User: A binder for this site on an ASCH domain-containing protein from Planctomycetota must cover nonpolar side chains and pair with exposed loop backbone, all amid lysines and arginines. How do swaps in a 74-residue minibinder cope with that mixed chemistry?

Target: MLLMKKAFFEAIRSGRKTVTLRCWRHQRVAPGQVHTVPGLGKVRIESVEAVRLSSVTDADAAADGFRSVAELRKALKKMYPSLRRAGGRGQVYAVRFTFLDKTAPKAKSRRPKSP

Starting binder: SPMRAFYKTNYENMKVHVRPEAEAEIARRGIRDPREIRRVFERTYERLYPAFIDEMLGEAPDASRAELERILHQ

Structure prediction before any mutation:
């Protein structure tokens, strides 16, 4: 079981979100595992890397569904008081995954209008 | 708060997940008795709920179990 915010469900379905950063006390998932995301479907874990928050890039933030690394860090510090205390030296797990339960997302992805 | 929305949304998603889990067991075991079907649903929830709470505690390490459960039952 791997919990996700509902706000990220569409980004996961579309493949825009392929990374989730987690502030766990220990690693909770491993490469090759398949986990159910309640309300969404299944993901396969591709890699798990323990990284310092300061080493996370804008590319990583975009893959996690954020507009910038600054936005991502602010969200993580709000969620995890321990990261707020540690700052950029705080450790997070960068979990990379593939969404497995695609149900006709290509038919929907051809909708023209951008918001 | 963002944490309250996170708890409530994931709790609703866990409850929705009970049905496909229970239906898979019913089909696998060939269960047809309505009372036994109800018991499979109840036991599926009783299995998923503590697993969900453990994942919530893993995602929110500064929250207590009692605090999480209090929010879910509002």
């Amino acid at each position: 079981m791997l919990l996700m915010k509902k706000a990220f469900f569409e980004a996961i379905r579309s493949g825009r979100k392929t990374v989730t950063l987690r502030c766990w006390r220990h690693q909770r998932v491993a490469p090759g595992q398949v986990h159910t995301v309640p309300g969404l479907g299944k993901v396969r874990i591709e890699s798990v890397e323990a990284v310092r928050l300061s080493s996370v890039t804008d590319a990583d933030a975009a893959a996690d569904g954020f507009r910038s690394v600054a936005e991502l860090r602010k969200a993580l510090k709000k969620m995890y008081p321990s990261l707020r205390r540690a700052g950029g030296r705080g450790q997070v797990y960068a979990v990379r995954f593939t969404f497995l339960d695609k149900t006709a997302p290509k038919a929907k992805s051809r909708r023209p209008k951008s918001p | 708060s963002p944490m309250r929305a996170f708890y409530k949304t994931n709790y609703e998603n866990m409850k929705v997940h009970v049905r496909p889990e229970a239906e898979a067991e019913i089909a696998r075991r060939g269960i047809r008795d309505p009372r036994e079907i109800r018991r499979v649903f109840e036991r599926t929830y009783e299995r998923l709920y503590p697993a969900f709470i453990d994942e919530m505690l893993g995602e929110a390490p500064d929250a207590s179990r009692a605090e999480l459960e209090r929010i879910l039952h509002q």

Advisor: All structures and binding outcomes here are computed, not measured. The binder meets the target mainly through two helices. Each design is built from and compared with the reference, the best design so far, which is initially the starting binder. Swaps always name binder residues.

User: What does F52L do in helix 2?

Advisor: Predicted binding is reduced. The binder's F52 rests against target M1 and L3, whereas the leucine design cannot be placed reliably. A smaller side chain may cover this nonpolar patch less well. The reference keeps F52.

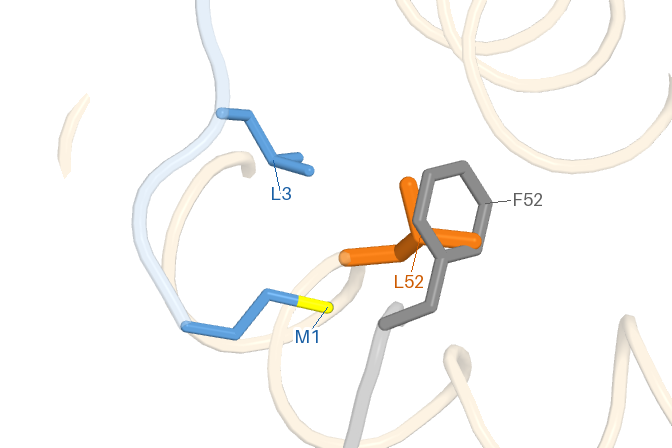
F52L beside target M1 and L3, with the old side chain gray, the new one orange and target residues blue. In every panel, a dashed line is a polar contact in that particular model; some don't hold up in repeat predictions, and the text doesn't count them.

User: And N13G, in helix 1?

Advisor: Predicted affinity increases greatly. Asparagine lies against target P38 and G39 and hydrogen-bonds to the P38 backbone. Glycine instead makes a backbone-to-backbone hydrogen bond with G39. Binder H17 gains contact with the same residues, and binder M14 reaches target M1, though binder M56 leaves target L3. Removing the side chain probably lets the helix settle closer to the loop. This becomes the reference.

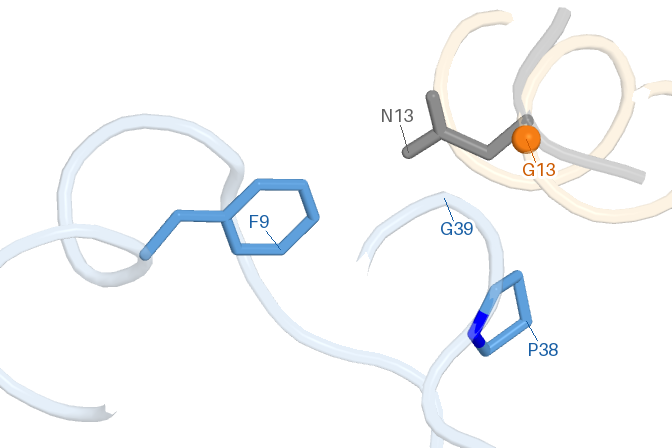
N13G with target F9, P38 and G39.

User: How does glycine fare in helix 2, as D54G?

Advisor: The predicted effect is strongly negative, so D54 stays. Both residues hydrogen-bond to target R28 through their backbone, and binder E59 even adds contact with target W24, so the contacts do not explain it. Glycine may destabilize the helix, and losing a negative charge near arginine could also matter.

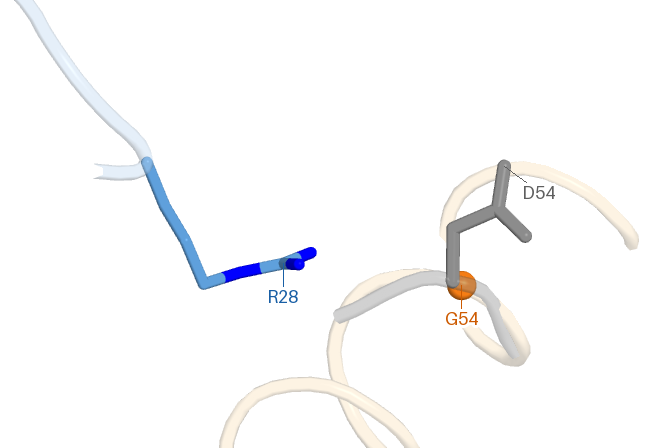
D54G with target R28.

User: What about E55A, next door?

Advisor: It is expected to help. Alanine gives up glutamate's salt bridge to target R28 but still touches target M1 and L3, and binder D54 takes over the bridge. A small nonpolar residue plausibly suits this patch while its neighbor handles the charge. E55A joins N13G in the reference.

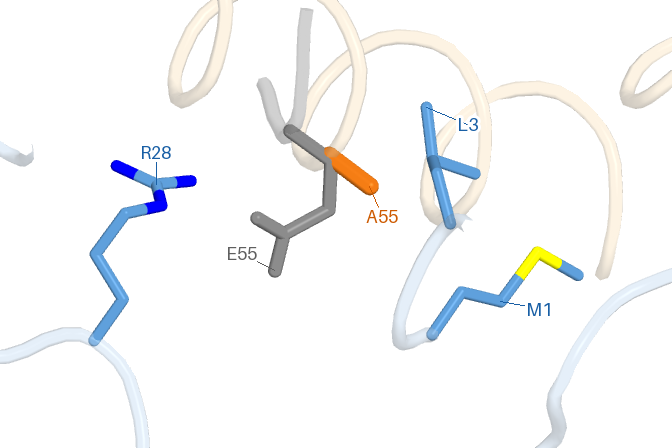
E55A with target M1, L3 and R28.

User: What happens with A51T+E59D, both in helix 2?

Advisor: Predicted binding is sharply reduced. In the reference, binder A51 grazes target M1, while binder E59 forms a salt bridge with target R22 and hydrogen bonds with target W24 and Y80. The new design has no dependable bound arrangement, and this pair alone cannot show which swap is responsible. Neither is kept.

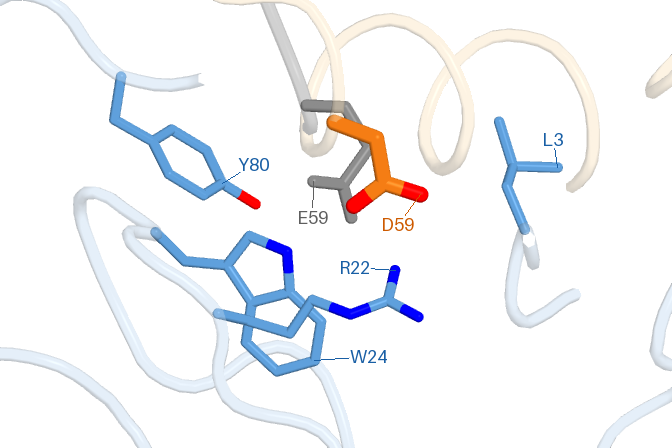
E59D laid onto the earlier design's pose, with target L3, R22, W24 and Y80.

User: And E59D alone?

Advisor: Predicted affinity decreases steeply. Aspartate holds on to target R22 and W24 but misses Y80. The bridge from binder D54 to target R28 also goes, although binder M56 regains target L3. With the same charge and one less methylene, aspartate seems too short to serve all of glutamate's partners. This swap suffices for a large loss without A51T, and E59 stays.

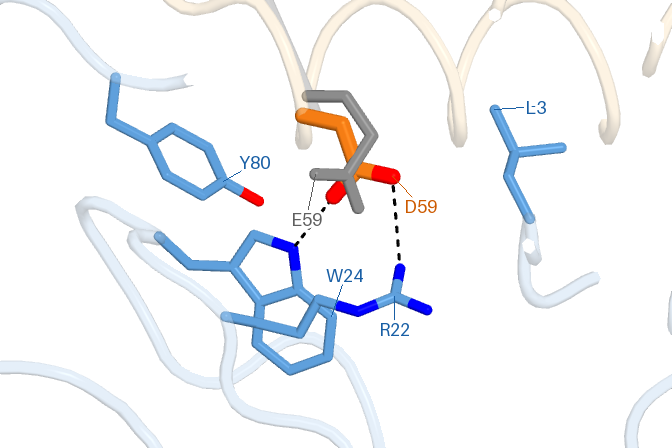
E59D with target L3, R22, W24 and Y80.

User: How about T9E+P20Y in helix 1?

Advisor: Predicted binding is essentially unchanged. Glutamate keeps threonine's contact with target K6 and adds a hydrogen bond to its backbone. Tyrosine reaches target P105, where proline has no consistent partner. However, binder M14 leaves target M1, and binder H17 loses a bond to the target's V37 backbone. Gains and losses may cancel, and the reference stands.

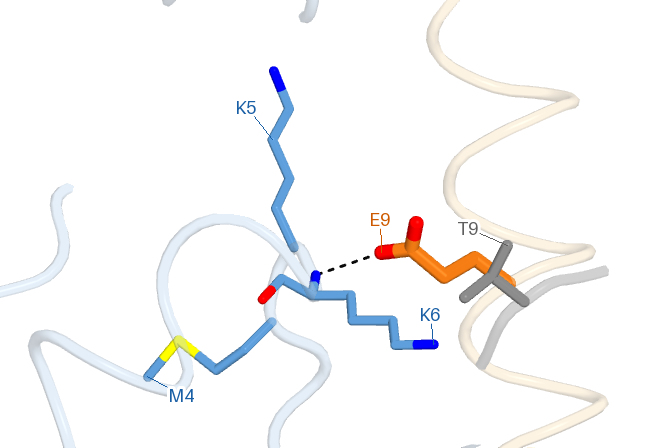
T9E with target M4, K5 and K6.

User: What comes of H17T+P20W, in the same helix?

Advisor: The predicted effect is positive. Threonine retains histidine's hydrogen bond to the target's G39 backbone but drops its contacts with T36, V37 and P38. Tryptophan lies against target G39, L40 and K102. Elsewhere, binder P2 gains target K78 and binder M14 loses target M1. The broad indole ring may bury useful surface, but neither swap is isolated, so the credit belongs to the pair. Both enter the reference.

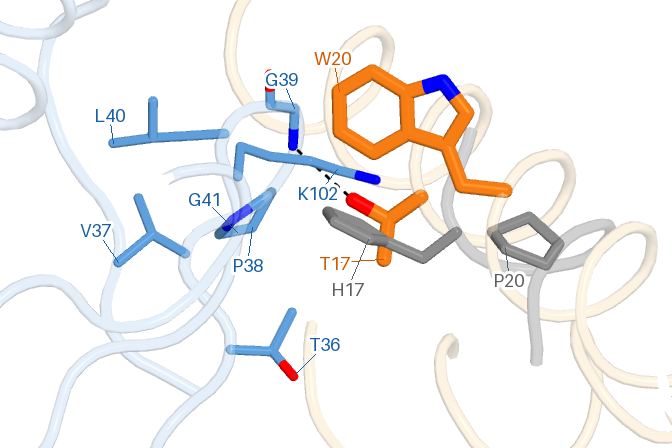
H17T+P20W with target T36 through G41 and K102.

User: Suppose that threonine changes, as T17E?

Advisor: That is expected to hurt. Glutamate preserves the bond to the target's G39 backbone and adds contact with T36 and P38, while binder Y7 loses target L3. One possible cost is partly removing a charged group from water without giving it a salt bridge. T17 remains.

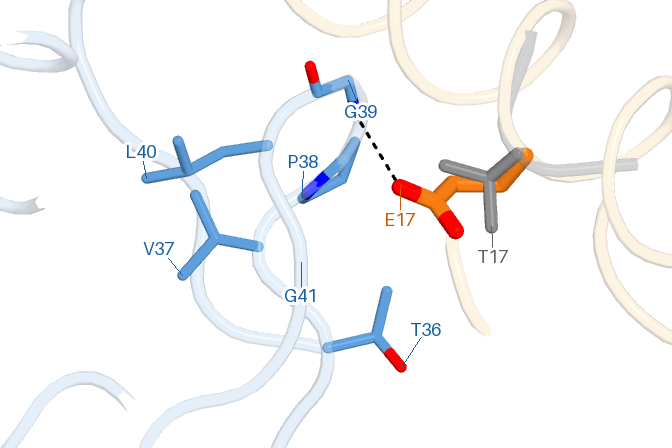
T17E with target T36 through G41.

User: What does N10K+A55P do, with a swap in each helix?

Advisor: Predicted affinity decreases greatly. In the reference, binder N10 touches target L3 and hydrogen-bonds to the target's M4 backbone, while binder A55 meets target M1 and L3. The new design's placement is uncertain. Proline could disrupt helix 2, and lysine brings positive charge toward a basic surface, but their effects cannot be separated. Both are left behind.

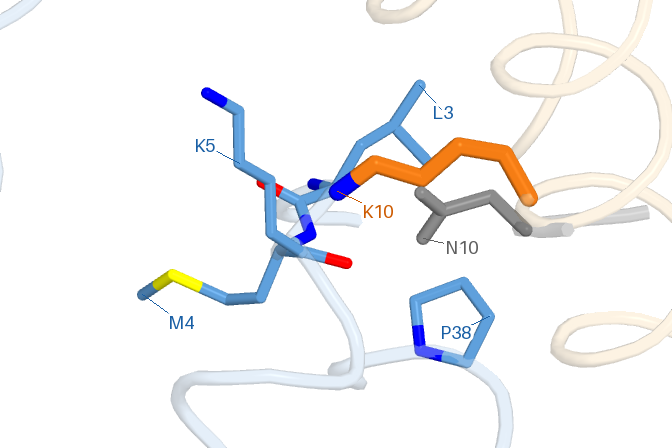
N10K laid onto the earlier design's pose, with target L3, M4, K5 and P38.

User: And A51G in helix 2?

Advisor: The predicted effect is neutral. Alanine sits against target M1 and glycine only brushes it, suggesting that this methyl group contributes little. The reference keeps A51.

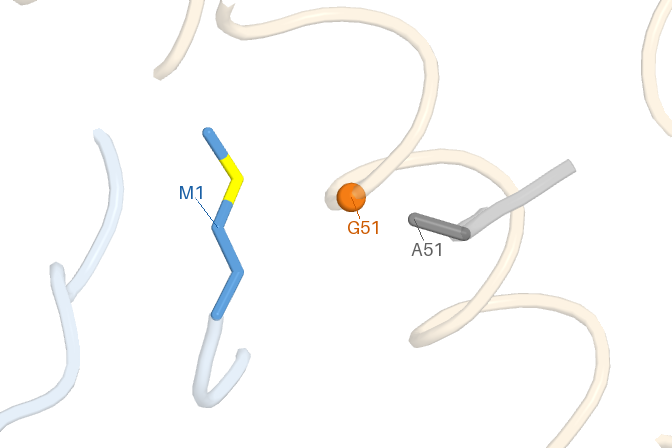
A51G with target M1.

User: What about M3V, near the start of helix 1?

Advisor: Predicted affinity holds about level. The binder's methionine leans on target M79, whereas the shorter valine just skims target K78 and M79. Close contact at this edge appears dispensable. The swap is not carried forward.

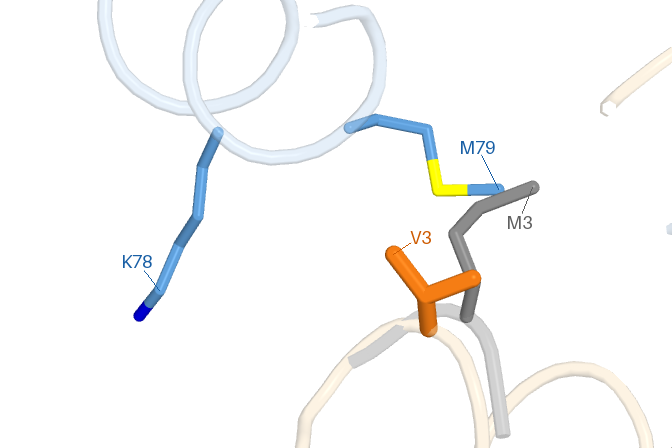
M3V with target K78 and M79.

User: How does A51Y+A55V fare in helix 2?

Advisor: Predicted binding is reduced. Both positions keep their nonpolar contacts, and tyrosine adds a hydrogen bond to the target's M1 backbone. Binder V16 and E59 gain contact with target G39 and W24, respectively. Yet binder Y7 loses target L3, binder D54 its bridge to target R28, and binder E59 its bond to target Y80. Added bulk from either swap may shift the helix away from these polar partners. Both alanines stay.

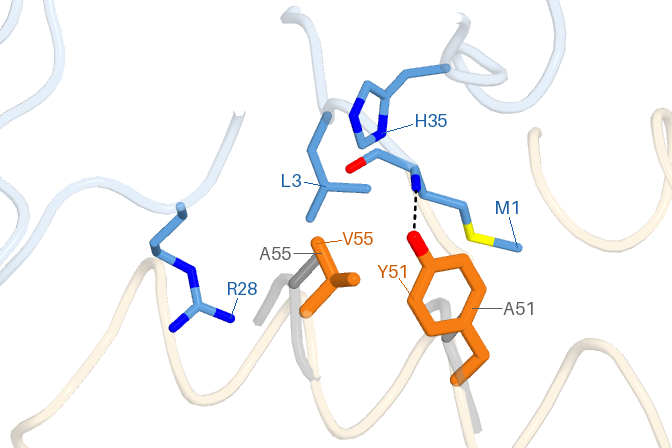
A51Y+A55V with target M1, L3, R28 and H35.

User: And A55M by itself?

Advisor: Its predicted effect is negative. Methionine touches target M1 and L3 as alanine does, but binder Y7 loses target L3. Since alanine outranks both glutamate and methionine here, small size seems to matter beyond simply being nonpolar. The reference retains A55.

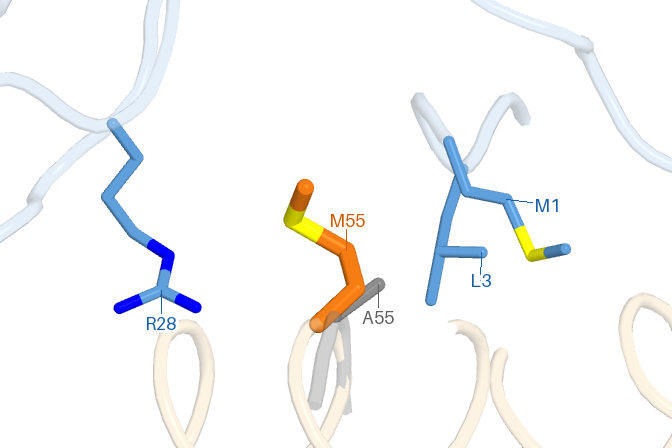
A55M with target M1, L3 and R28.

User: What follows from T9E+D62G, in helix 1 and the loop after helix 2?

Advisor: The pair is expected to make little difference. Glutamate again adds a hydrogen bond to the backbone of target K6. Aspartate has no lasting target contact, and glycine scarcely reaches target R25. Neither design containing T9E advances, perhaps because the new bond merely replaces one with water. The reference stands.

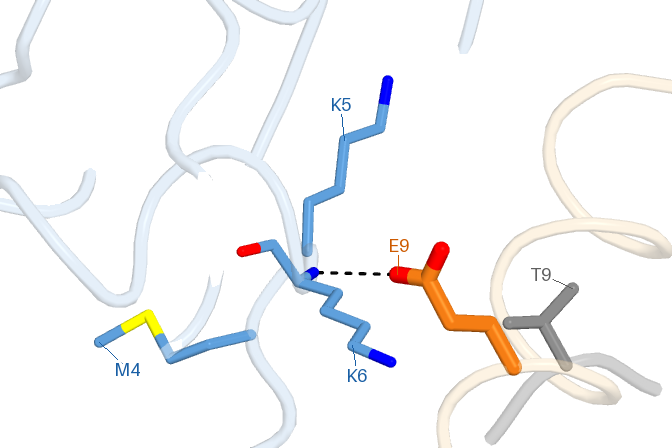
T9E with target M4, K5 and K6.

User: What does A51S do in helix 2?

Advisor: Predicted binding stays about the same. Serine has only a glancing contact with target M1, lighter than alanine's, and binder Y7 loses target L3. As with glycine, a small replacement seems tolerated, though it is not adopted. It also suggests that losing the Y7 contact cannot alone explain the earlier setbacks.

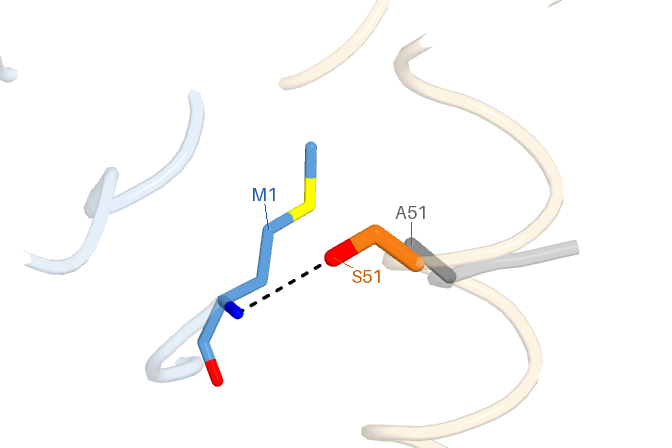
A51S with target M1.

User: How about N10W in helix 1?

Advisor: Predicted affinity is roughly unchanged. Like asparagine, tryptophan touches target L3 and hydrogen-bonds to the target's M4 backbone. Binder F6 loses target L3 and M4, and binder Y7 also loses L3, while binder M56 gains it and binder P2 meets target M79. The large ring appears to redistribute contact without net benefit. N10 stays.

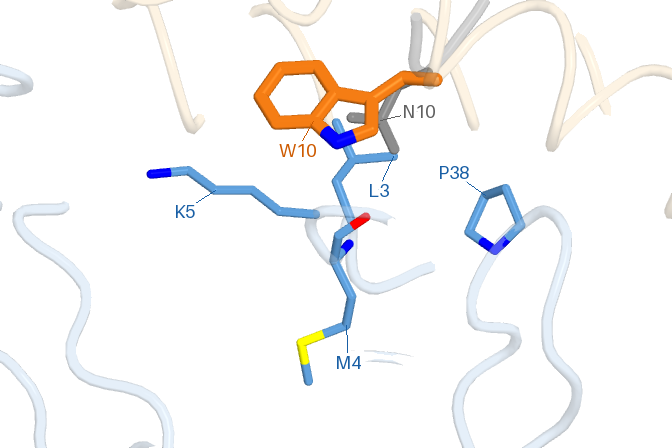
N10W with target L3, M4, K5 and P38.

User: And M3S, in that helix too?

Advisor: It is expected neither to help nor to hurt. Serine gives up methionine's contact with target M79. Binder S1 forms a backbone-to-backbone hydrogen bond with that residue, and binder P2 moves to it from target K78. These neighbors may compensate, and the result agrees with valine's in suggesting a permissive position. The reference is retained.

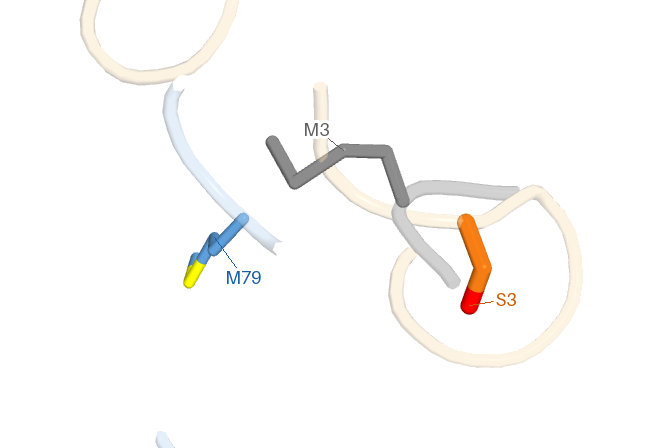
M3S with target M79.

User: Which design ranks highest overall?

Advisor: The one carrying N13G+H17T+P20W+E55A. Its predicted binding is greatly improved over the start, and its interface is modelled with confidence.

Final binder: SPMRAFYKTNYEGMKVTVRWEAEAEIARRGIRDPREIRRVFERTYERLYPAFIDAMLGEAPDASRAELERILHQ

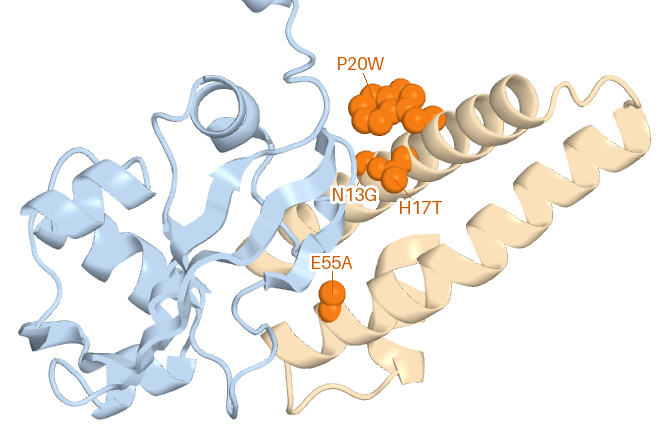
The whole final complex, with the target pale blue, the binder pale orange and side chains that differ from the start as orange spheres.

User: So what does this target want from a binder?

Advisor: The predictions favor nonpolar cover for the target's N-terminal stretch. Binder F6 lies over target L3, M4 and K5, while binder F52 and A55 meet target M1 and L3. Phenylalanine is preferred to leucine at 52, and little alanine to longer side chains at 55.

Along the target's G39 loop, they favor glycine at binder position 13, allowing the backbones to pair, and the combination of T17 with the broad aromatic W20. On the charged flank, they favor binder D54 beside target R28, and a glutamate at binder position 59 long enough to join target R22, W24 and Y80.

Binder positions 3 and 51 tolerate the smaller residues tried, and position 10 accepts tryptophan, all without predicted gain. The predictions argue against shortening E59, placing glycine at 54 or glutamate at 17, and the pairs N10K+A55P and A51Y+A55V. Overall, they favor a side chain sized to its place over one that simply touches more of the target.